The target is a BON domain-containing protein from Geodermatophilus obscurus.

Target sequence: MSEMSTDRSPELGQYEIRLEGRLHSRWAAWFDGMSLTNESDGTTVLSGPVVDQAALHGLLQKVRDAGLPLISVAQVDPPRPMCPAPSLADPSTHTGRST

Starting antibody Fv, numbered sequentially along each chain: VH: DVQLQESGPSLVKPSQTLSLTCSVTGDSRSILELSWIRKFPGNRLEYMGYVIIYGRKGYNPSLKSRISITRDTSKNQYYLDLNSVTTEDTATYYCANSFLEYWGQGTLVTVSA VL: DIVLTQSPATLSVTPGNSVSLSCRASQSTGKDLHWYQQKSHESPRLLIKANNIRASGIPSRFSGSGSGTDFTLSINSVETEDFGMYFCQQEGEDPDTFGGGTKLEIK

This is the structural model for those sequences.
């Protein structure tokens, strides 16, 4: 979907999913659209945008299939609006949503 | 807990294809990636290649024209085929999971006329 | 390919003494460096993953350190069961590669 929706809201926004243990970098392609980082504390962090609830649940299913214990799923600070408030009204400050 | 077991012939003639099977028992869901490794006489280890549960494969470039790694999910089995073997392919062959945490017992394959 | 050079090739030690085994990479692996032990007639056993994390069941006398291109496996107060081969392995760049090994033997 290369999101060209006028930004009136970050739909679900940016997510950070933590797994205990490490995944080889070759797994990055499995998690479409997410960046995969192995942290120094021995965890794996998936980070990136999630467009809707179906995408989130699909991603979590892939996470479960990876077989590492899930530590957390967090919606991180909503991205600053990158679309100017152009042709459409756009006030959406994203706060407090888990999805 | 997961268990890995290599099986196949212990003797292969030069120019033939070496075919091995890795059988997975126990908690097979923990196997996300299956790798093949071999140990030559003299204790040198060589990573041969891998297959990931969604089908991606990668092979050591030194073997890429001769190696094939495949899986049969219905049998929890993974296969190694190495074509056109020579005596230099004599080694103990192992299968192992992601990050090489669980290894099979290994199977010695001798290539000789 | 990343070449891993282990030194020394053989290390003779009296049980009770401590040793350090070196693994040097031809280019940075970050912390994607692992250590294995292999005793005669056994499969390799993972000791240390990701440079400094002991695998399950590994005694605390084993520890890993280093980063980038220089890595060390330390064994404090070597026990008789520790004799055997030790290998480092990298996964920072395909294909995965192993070092040539260090043989730890009784002095």
């Amino acid at each position: 979907m290369s999101e060209m929706s006028t930004d009136r809201s970050p739909e679900l926004g940016q997510y950070e999913i933590r797994l205990e243990g490490r995944l080889h970098s070759r797994w990055a392609a499995w998690f479409d659209g997410m960046s995969l980082t192995n942290e120094s504390d021995g965890t794996t962090v998936l980070s990136g945008p999630v467009v809707d609830q179906a995408a989130l649940h699909g991603l979590l299913q892939k996470v479960r299939d990876a077989g590492l214990p899930l530590i957390s799923v967090a919606q991180v600070d909503p991205p600053r609006p990158m679309c100017p408030a152009p042709s459409l009204a756009d006030p959406s400050t994203h706060t407090g949503r888990s999805t | 807990d997961v268990q890995l077991q290599e099986s196949g012939p212990s003797l292969v003639k030069p120019s033939q294809t070496l075919s091995l099977t890795c059988s997975v028992t126990g908690d097979s869901r923990s196997i996300l990636e299956l790798s093949w490794i071999r140990k030559f006489p003299g204790n040198r280890l060589e990573y041969m290649g891998y297959v990931i549960i969604y089908g991606r494969k990668g092979y050591n470039p030194s073997l890429k024209s001769r190696i094939s790694i495949t899986r049969d999910t219905s049998k929890n089995q993974y296969y190694l085929d190495l074509n056109s073997v020579t005596t230099e392919d004599t080694a103990t062959y192992y299968c192992a999971n992601s990050f090489l945490e669980y290894w099979g017992q290994g199977t010695l394959v001798t290539v000789s006329a | 390919d990343i070449v891993l050079t282990q030194s020394p090739a053989t290390l003779s030690v009296t049980p009770g003494n401590s040793v350090s085994l070196s693994c040097r990479a031809s280019q940075s692996t970050g912390k994607d460096l692992h250590w294995y032990q292999q005793k005669s007639h056994e499969s390799p056993r993972l000791l240390i993953k990701a440079n400094n994390i002991r695998a399950s069941g590994i005694p605390s006398r084993f520890s890993g350190s280093g980063s980038g291109t220089d890595f060390t496996l330390s064994i404090n107060s070597v026990e008789t069961e520790d004799f055997g081969m030790y290998f480092c392995q990298q996964e920072g760049e395909d294909p995965d590669t192993f070092g040539g090994g260090t043989k730890l033997e009784i002095k």

All structures here are computed, and every change in binding is a prediction rather than a measurement.

The first mutant combines heavy Y54T in CDR-H2 with heavy F99N in CDR-H3. The starting design has no reliable pose, so neither old residue has known contacts. Under this variant, interaction with the target is predicted to be about the same. Its pose is also uncertain, and the starting design remains the baseline.

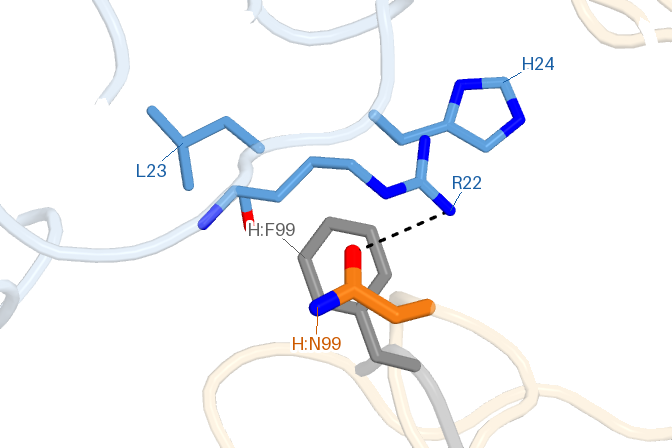
Heavy F99N with target Arg22, Leu23 and His24, showing the old side chain in gray, the new in orange and the target in blue. Here and below, any dashes link polar atoms that lie close in one sampled model; some don't hold up in repeat predictions, and the text doesn't count them.

Heavy L32S and E33P alter CDR-H1, and heavy Y50I alters CDR-H2, again with no established contacts to start from. For the binder in complex with the target, this is a predicted affinity-reducing change. No trustworthy pose emerges to explain it, and the baseline stands.

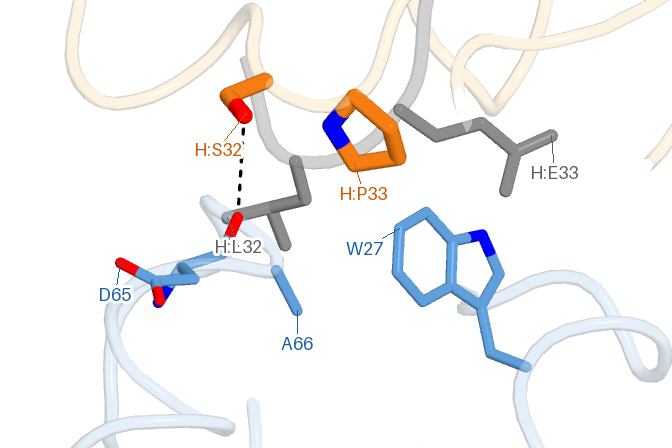
Heavy E33P and L32S with target Trp27, Asp65 and Ala66, the old binder superposed on the new pose.

Next come heavy I52L in CDR-H2 and light A50E in CDR-L2, where the old residues' partners are likewise unknown. With these substitutions, the modelled binder holds the target more firmly, and this becomes the baseline. A credible pose appears: heavy Leu52 rests against target Arg26 and Trp27, while light Glu50 forms a salt bridge with target Arg22. A nonpolar contact and a charge pair plausibly help fix the orientation, though their contributions cannot be separated.

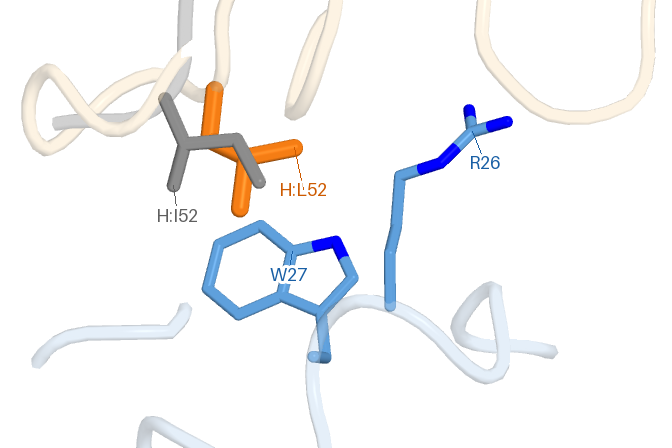
Heavy I52L with target Arg26 and Trp27.

Heavy Y50R replaces a ring lying against target Arg26, and light E50Y replaces the acid paired with target Arg22. Placed in the baseline, the pair shifts predicted binding unfavorably and is dropped. The pose moves, and heavy Arg50 sits close to the similarly positive Arg26. Light Tyr50 touches and hydrogen-bonds to Arg22 but cannot offset its charge. Both substitutions probably make the binder less hospitable to these arginines.

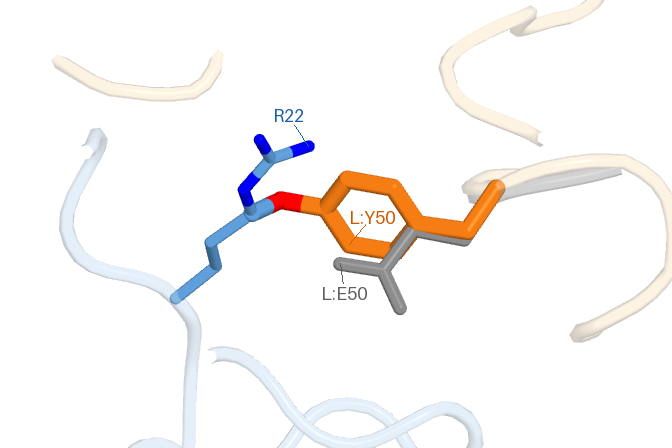
Light E50Y with target Arg22, the old binder superposed on the new pose.

Heavy Y50R now accompanies heavy L32F and R56N. In the baseline, heavy Tyr50 contacts target Arg26, heavy Leu32 contacts target Leu68, and heavy Arg56 in CDR-H2 grazes target Arg26 and Ala29. The modelled combination appears to impair binding and is not kept. In a shifted pose, heavy Phe32 spreads across target Glu20, Gly21 and Gly67 to Pro69, and heavy Asn56 meets target Trp27 and Trp30. However, heavy Ile53 and Tyr54 lose their tryptophan contacts, and heavy Arg50 again approaches Arg26. The added surface apparently cannot compensate.

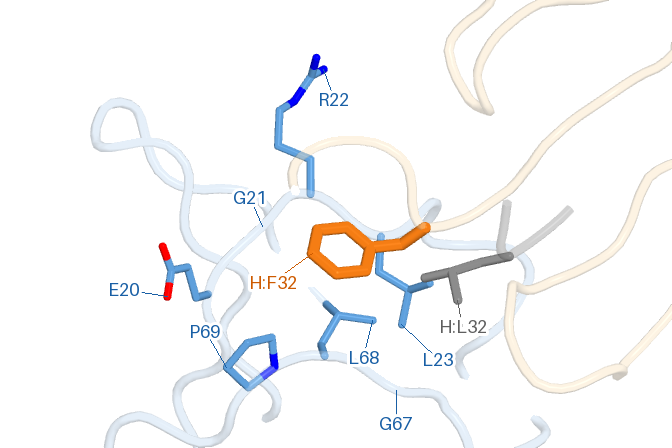
Heavy L32F with target Glu20 to Leu23 and Gly67 to Pro69.

The next mutant carries heavy E33D, Y54I and F99N. Heavy Glu33 forms a salt bridge with target Arg26 and a hydrogen bond to target Trp27, heavy Tyr54 lies against target Trp27 and Trp30, and heavy Phe99 covers target Arg22 to His24. Under this variant, predicted interaction is essentially unaffected, so the baseline stays. Heavy Asp33 keeps the hydrogen bond without the salt bridge, heavy Ile54 keeps both tryptophans and adds target Asp65, and heavy Asn99 hydrogen-bonds to Arg22. Gains and losses may roughly cancel.

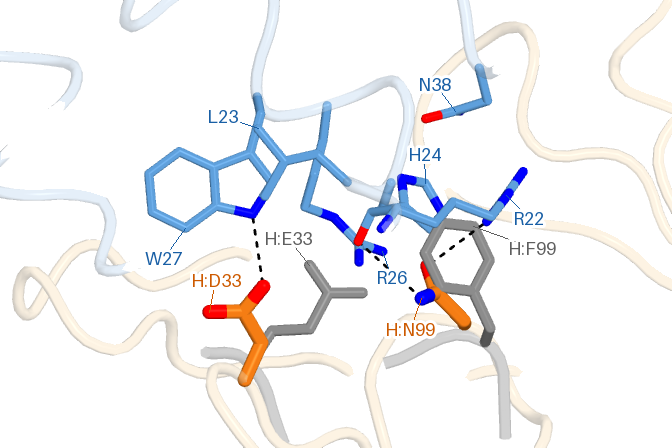
Heavy F99N and E33D with target Arg22 to His24, Arg26 and Trp27.

Heavy E33R and Y50T replace two partners of target Arg26, while light K49E reverses a positive framework charge near target Arg22. For the complex, this is computed to be a strongly affinity-reducing change, and it is discarded. The pose becomes unreliable. Putting arginine where an acid faced Arg26 is a likely cause, and any benefit from light Glu49 is hidden.

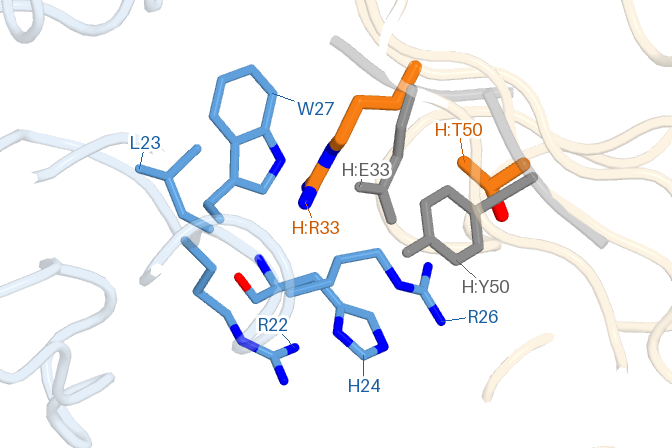
Heavy E33R and Y50T superposed on the earlier pose, with target Arg22 to His24, Arg26 and Trp27.

Heavy E33Y replaces the acid bonded to target Arg26 and Trp27, and light E91M replaces a CDR-L3 acid that touches and hydrogen-bonds to target His24. With both, the binder is predicted to hold the target far less firmly, and the baseline is retained. No dependable pose remains. Removing two negative charges facing an arginine-bearing patch probably costs the binder its anchoring.

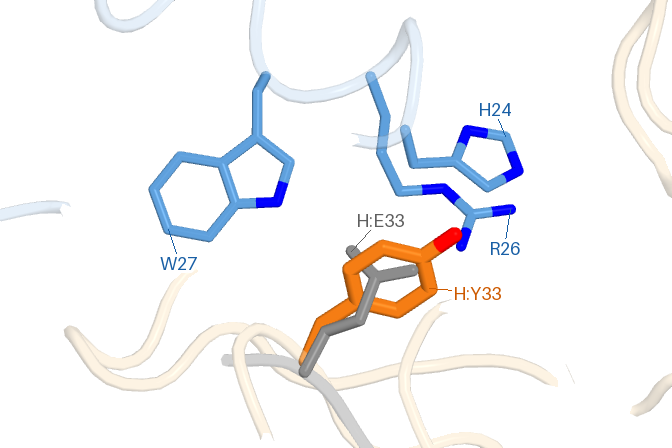
Heavy E33Y superposed on the earlier pose, with target His24, Arg26 and Trp27.

Heavy Y54N and F99W change the rings contacting the target's tryptophans and its Arg22 to His24 stretch, respectively. Alongside them, light K31R changes a CDR-L1 lysine hydrogen-bonded to the backbone of target Asn38. In the baseline, these shift computed binding unfavorably and are set aside. Heavy Asn54 retains only target Trp30, heavy Trp99 retains only target Leu23, and light Arg31 brings positive charge near Arg22. Poorer packing and repulsion could both contribute.

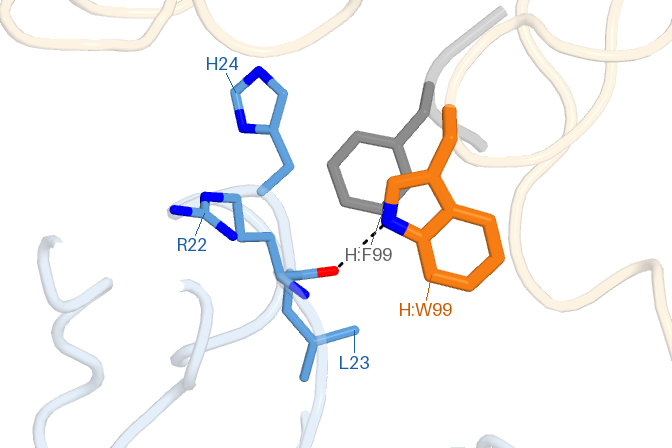
Heavy F99W with target Arg22, Leu23 and His24, the old binder superposed on the new pose.

Heavy L52F enlarges the residue against target Arg26 and Trp27. It comes with light K49Q, near target Arg22, and light I53S, at a CDR-L2 position with no lasting contact. What is modelled here appears to impair binding, so the baseline holds. Light Gln49 hydrogen-bonds to Arg22, but the salt bridge from light Glu50 disappears, and light Ser53 remains unengaged. Heavy Phe52 loses Arg26 and neighboring heavy Ile53 loses Trp27, suggesting that the ring fits less well than leucine.

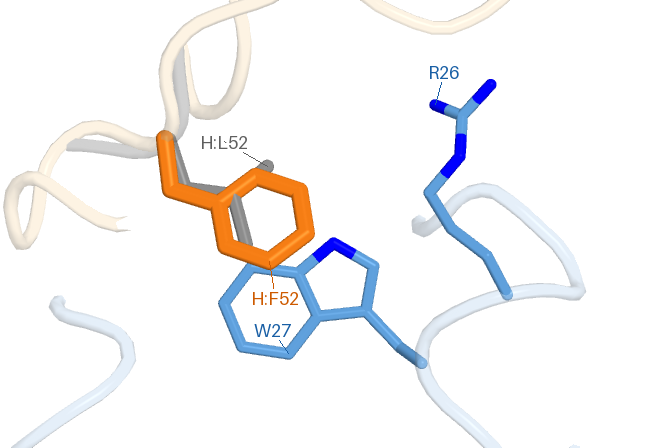
Heavy L52F with target Arg26 and Trp27, the old binder superposed on the new pose.

Heavy E33Y returns with heavy R56I and light D96S. Heavy Glu33 and light Asp96, in CDR-L3, both form salt bridges with target Arg26, which heavy Arg56 only brushes. Under this variant, predicted interaction is strongly disfavored, and it is not adopted. The model finds no convincing pose, plausibly because Arg26 loses both acidic partners at once.

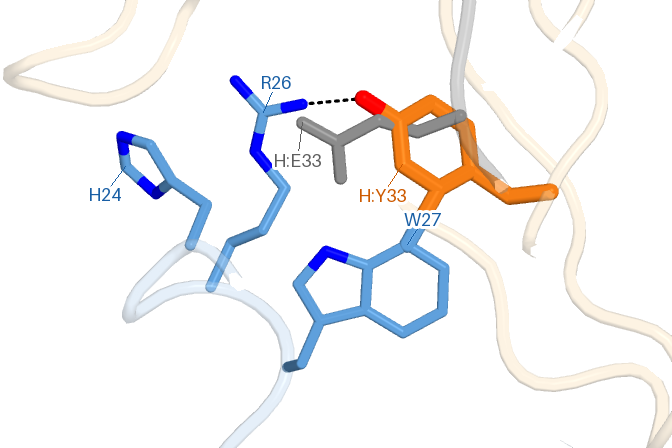
Heavy E33Y with target His24, Arg26 and Trp27.

Heavy Y54T, at the ring against target Trp27 and Trp30, is now paired with light P95A, at a CDR-L3 proline without persistent contact. This is a predicted affinity-enhancing change and becomes the baseline. Heavy Thr54 keeps both tryptophans and adds target Asp65, while light Ala95 just reaches target Arg26. Light Glu91 trades its hydrogen bond to target His24 for bonds to target Ser25, and the backbone of light Gly92 bonds to Arg26. Removing proline may let CDR-L3 settle differently, although the compact threonine could also help.

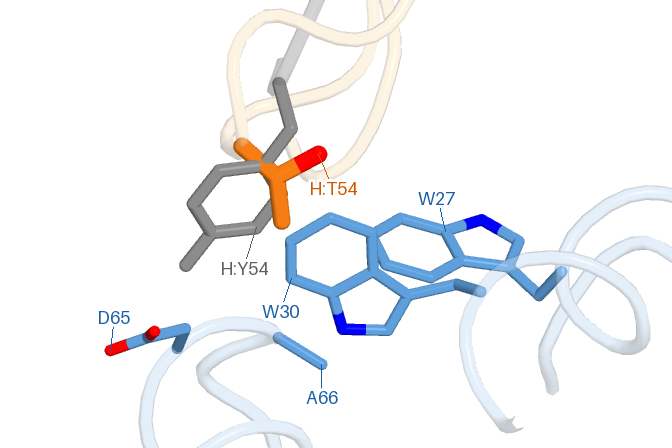
Heavy Y54T with target Trp27, Trp30, Asp65 and Ala66.

Heavy Y50T and light G92P both alter partners of target Arg26, one a ring and the other a backbone hydrogen bond. With them, the modelled binder holds the target much less firmly, and neither is kept. The pose shifts: heavy Thr50 meets target Trp27 instead, and light Pro92 touches target His24 and Arg26 without the hydrogen bond. Heavy framework Tyr47 also loses its bond to Arg26. The smaller threonine and rigid proline probably disturb the pocket around that arginine.

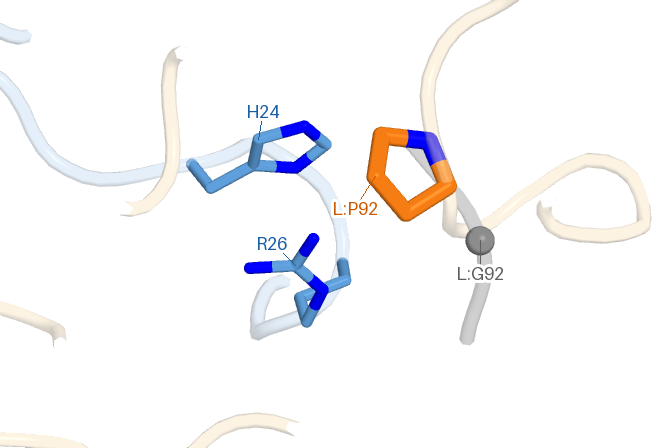
Light G92P with target His24 and Arg26.

Heavy E33D shortens the acid bonded to target Arg26 and Trp27. It is joined by heavy R56F and light K31G, whose old side chains skim target Ala29 and Trp30, and target Thr37 and Asn38, respectively. Together they shift predicted binding favorably and form the new baseline. Heavy Asp33 preserves both bonds, heavy Phe56 settles against Ala29 and Trp30, and light Gly31 makes no regular contact. The backbone of heavy Ser98 gains a bond to Arg26 as several CDR-L3 bonds lapse. Better nonpolar packing and less positive charge are both plausible explanations.

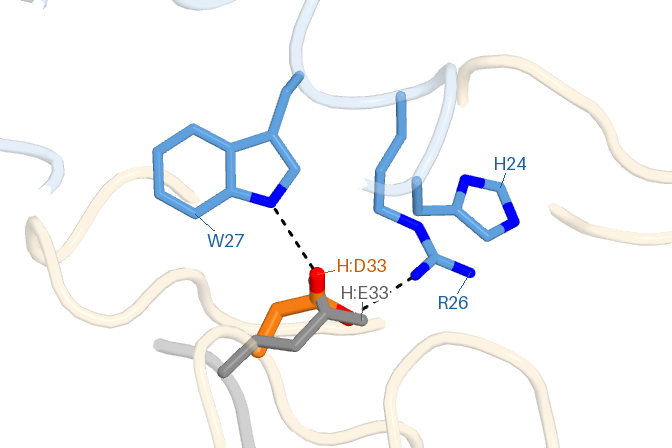
Heavy E33D with target His24, Arg26 and Trp27.

The next substitutions are heavy I53K, heavy F99N and light D94E. Heavy Ile53 touches target Trp27, heavy Phe99 covers target Arg22 to His24, and light Asp94 has no consistent partner. The modelled combination appears to enhance binding and is carried forward as the baseline. Heavy Lys53 keeps Trp27 and reaches target Ala66, hydrogen-bonding to its backbone. Heavy Asn99 and light Glu94 make no lasting contacts, and heavy Asp33 and Glu101 lose their salt bridges to target Arg26 and Arg22, respectively. Lysine's long nonpolar stem and polar tip may explain the gain, but its effect is not isolated.

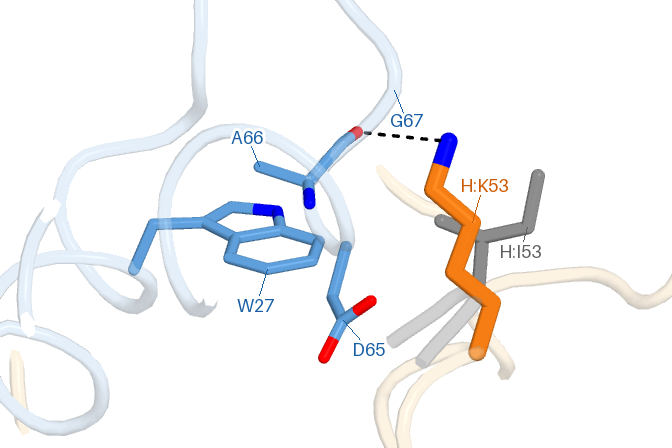
Heavy I53K with target Trp27, Asp65, Ala66 and Gly67.

Heavy S98L changes the CDR-H3 residue whose backbone bonds to target Arg26. Light E50A removes an acid paired with target Arg22, and light G30N changes an unengaged CDR-L1 position. Under this variant, interaction is expected to be strongly disfavored, leaving the baseline in place. Heavy Leu98 contacts target His24 and Arg26 but loses the hydrogen bond, while light Ala50 and Asn30 have no steady partners. The added packing seems a poor trade for the lost polar interactions.

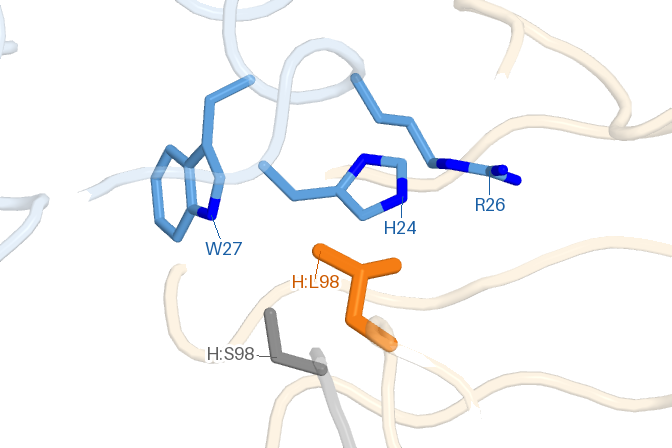
Heavy S98L with target His24, Arg26 and Trp27.

Heavy D33N neutralizes the acid that touches and hydrogen-bonds to target Trp27, and heavy L100N replaces a CDR-H3 leucine at the fringe of target Arg26. For the complex, this is a large predicted loss of affinity, and it is not retained. The pose is no longer dependable. Asparagine is nearly aspartate's shape, so the charge may matter even without a direct salt bridge, although the leucine could also be supporting its loop.

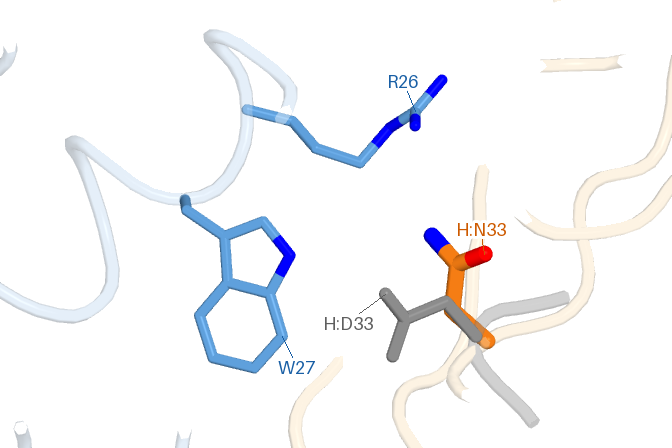
Heavy D33N superposed on the earlier pose, with target Arg26 and Trp27.

Light E50T and E91I replace acids that each form a salt bridge with target Arg22; light Glu91 also contacts target His24 and hydrogen-bonds to target Ser25. With these substitutions, the binder is predicted to hold the target far less firmly, so the baseline is unchanged. Light Thr50 loses contact and light Ile91 keeps only His24. Heavy Asp33 regains its salt bridge to target Arg26, but this apparently cannot make up for leaving Arg22 without those acids.

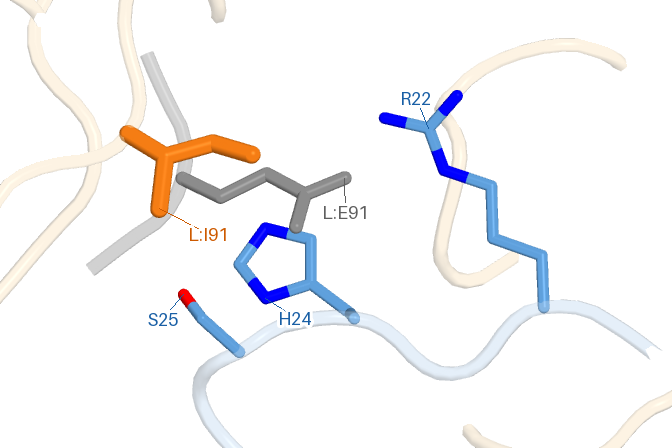
Light E91I with target Arg22, His24 and Ser25.

The best design overall carries heavy E33D, I52L, I53K, Y54T, R56F and F99N, with light K31G, A50E, D94E and P95A. It is predicted to bind far better than the starting design, and its modelled interface is well defined.

Final sequence: VH: DVQLQESGPSLVKPSQTLSLTCSVTGDSRSILDLSWIRKFPGNRLEYMGYVLKTGFKGYNPSLKSRISITRDTSKNQYYLDLNSVTTEDTATYYCANSNLEYWGQGTLVTVSA VL: DIVLTQSPATLSVTPGNSVSLSCRASQSTGGDLHWYQQKSHESPRLLIKENNIRASGIPSRFSGSGSGTDFTLSINSVETEDFGMYFCQQEGEEADTFGGGTKLEIK

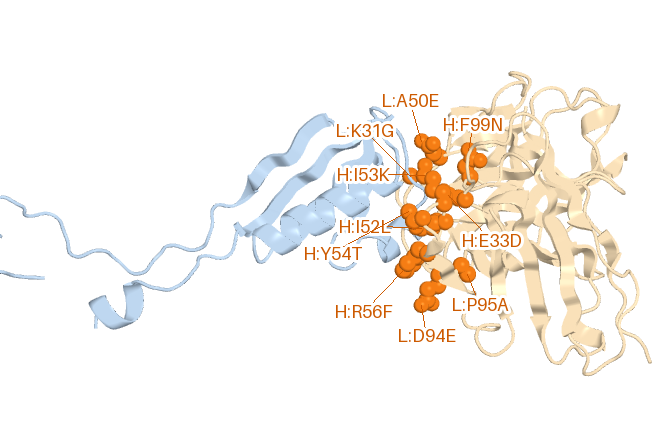
The whole final complex, with the target pale blue, the binder pale orange and side chains that differ from the start as orange spheres.

For this target, the predictions favor a binder that meets the arginines with acids and the tryptophans with nonpolar surface. Because substitutions always came in groups, each positional preference is an inference.

Target Arg22, in a loop, calls for acids at light 50 and 91, with light Glu91 and Asp32 also bonding to target Ser25. Target Arg26, in the adjoining helix, is enclosed by light Asp96, heavy Tyr47, Tyr50 and Leu52, and the backbone of heavy Ser98. Heavy 33 favors aspartate or glutamate, which hydrogen-bond to target Trp27.

CDR-H2 covers the helical surface formed by target Trp27, Ala29, Trp30, Asp65 and Ala66. Here the models favor leucine at heavy 52, lysine at 53, a compact branched residue such as threonine at 54, and phenylalanine at 56. Heavy 99 does not appear to need a ring.

The predictions argue against neutralizing the anchoring acids, placing new positive charge beside either target arginine, replacing heavy Tyr50, or putting proline at light 92. Extra bulk or nonpolar contact is not favored when it costs the polar network around the target's Arg22 and Arg26.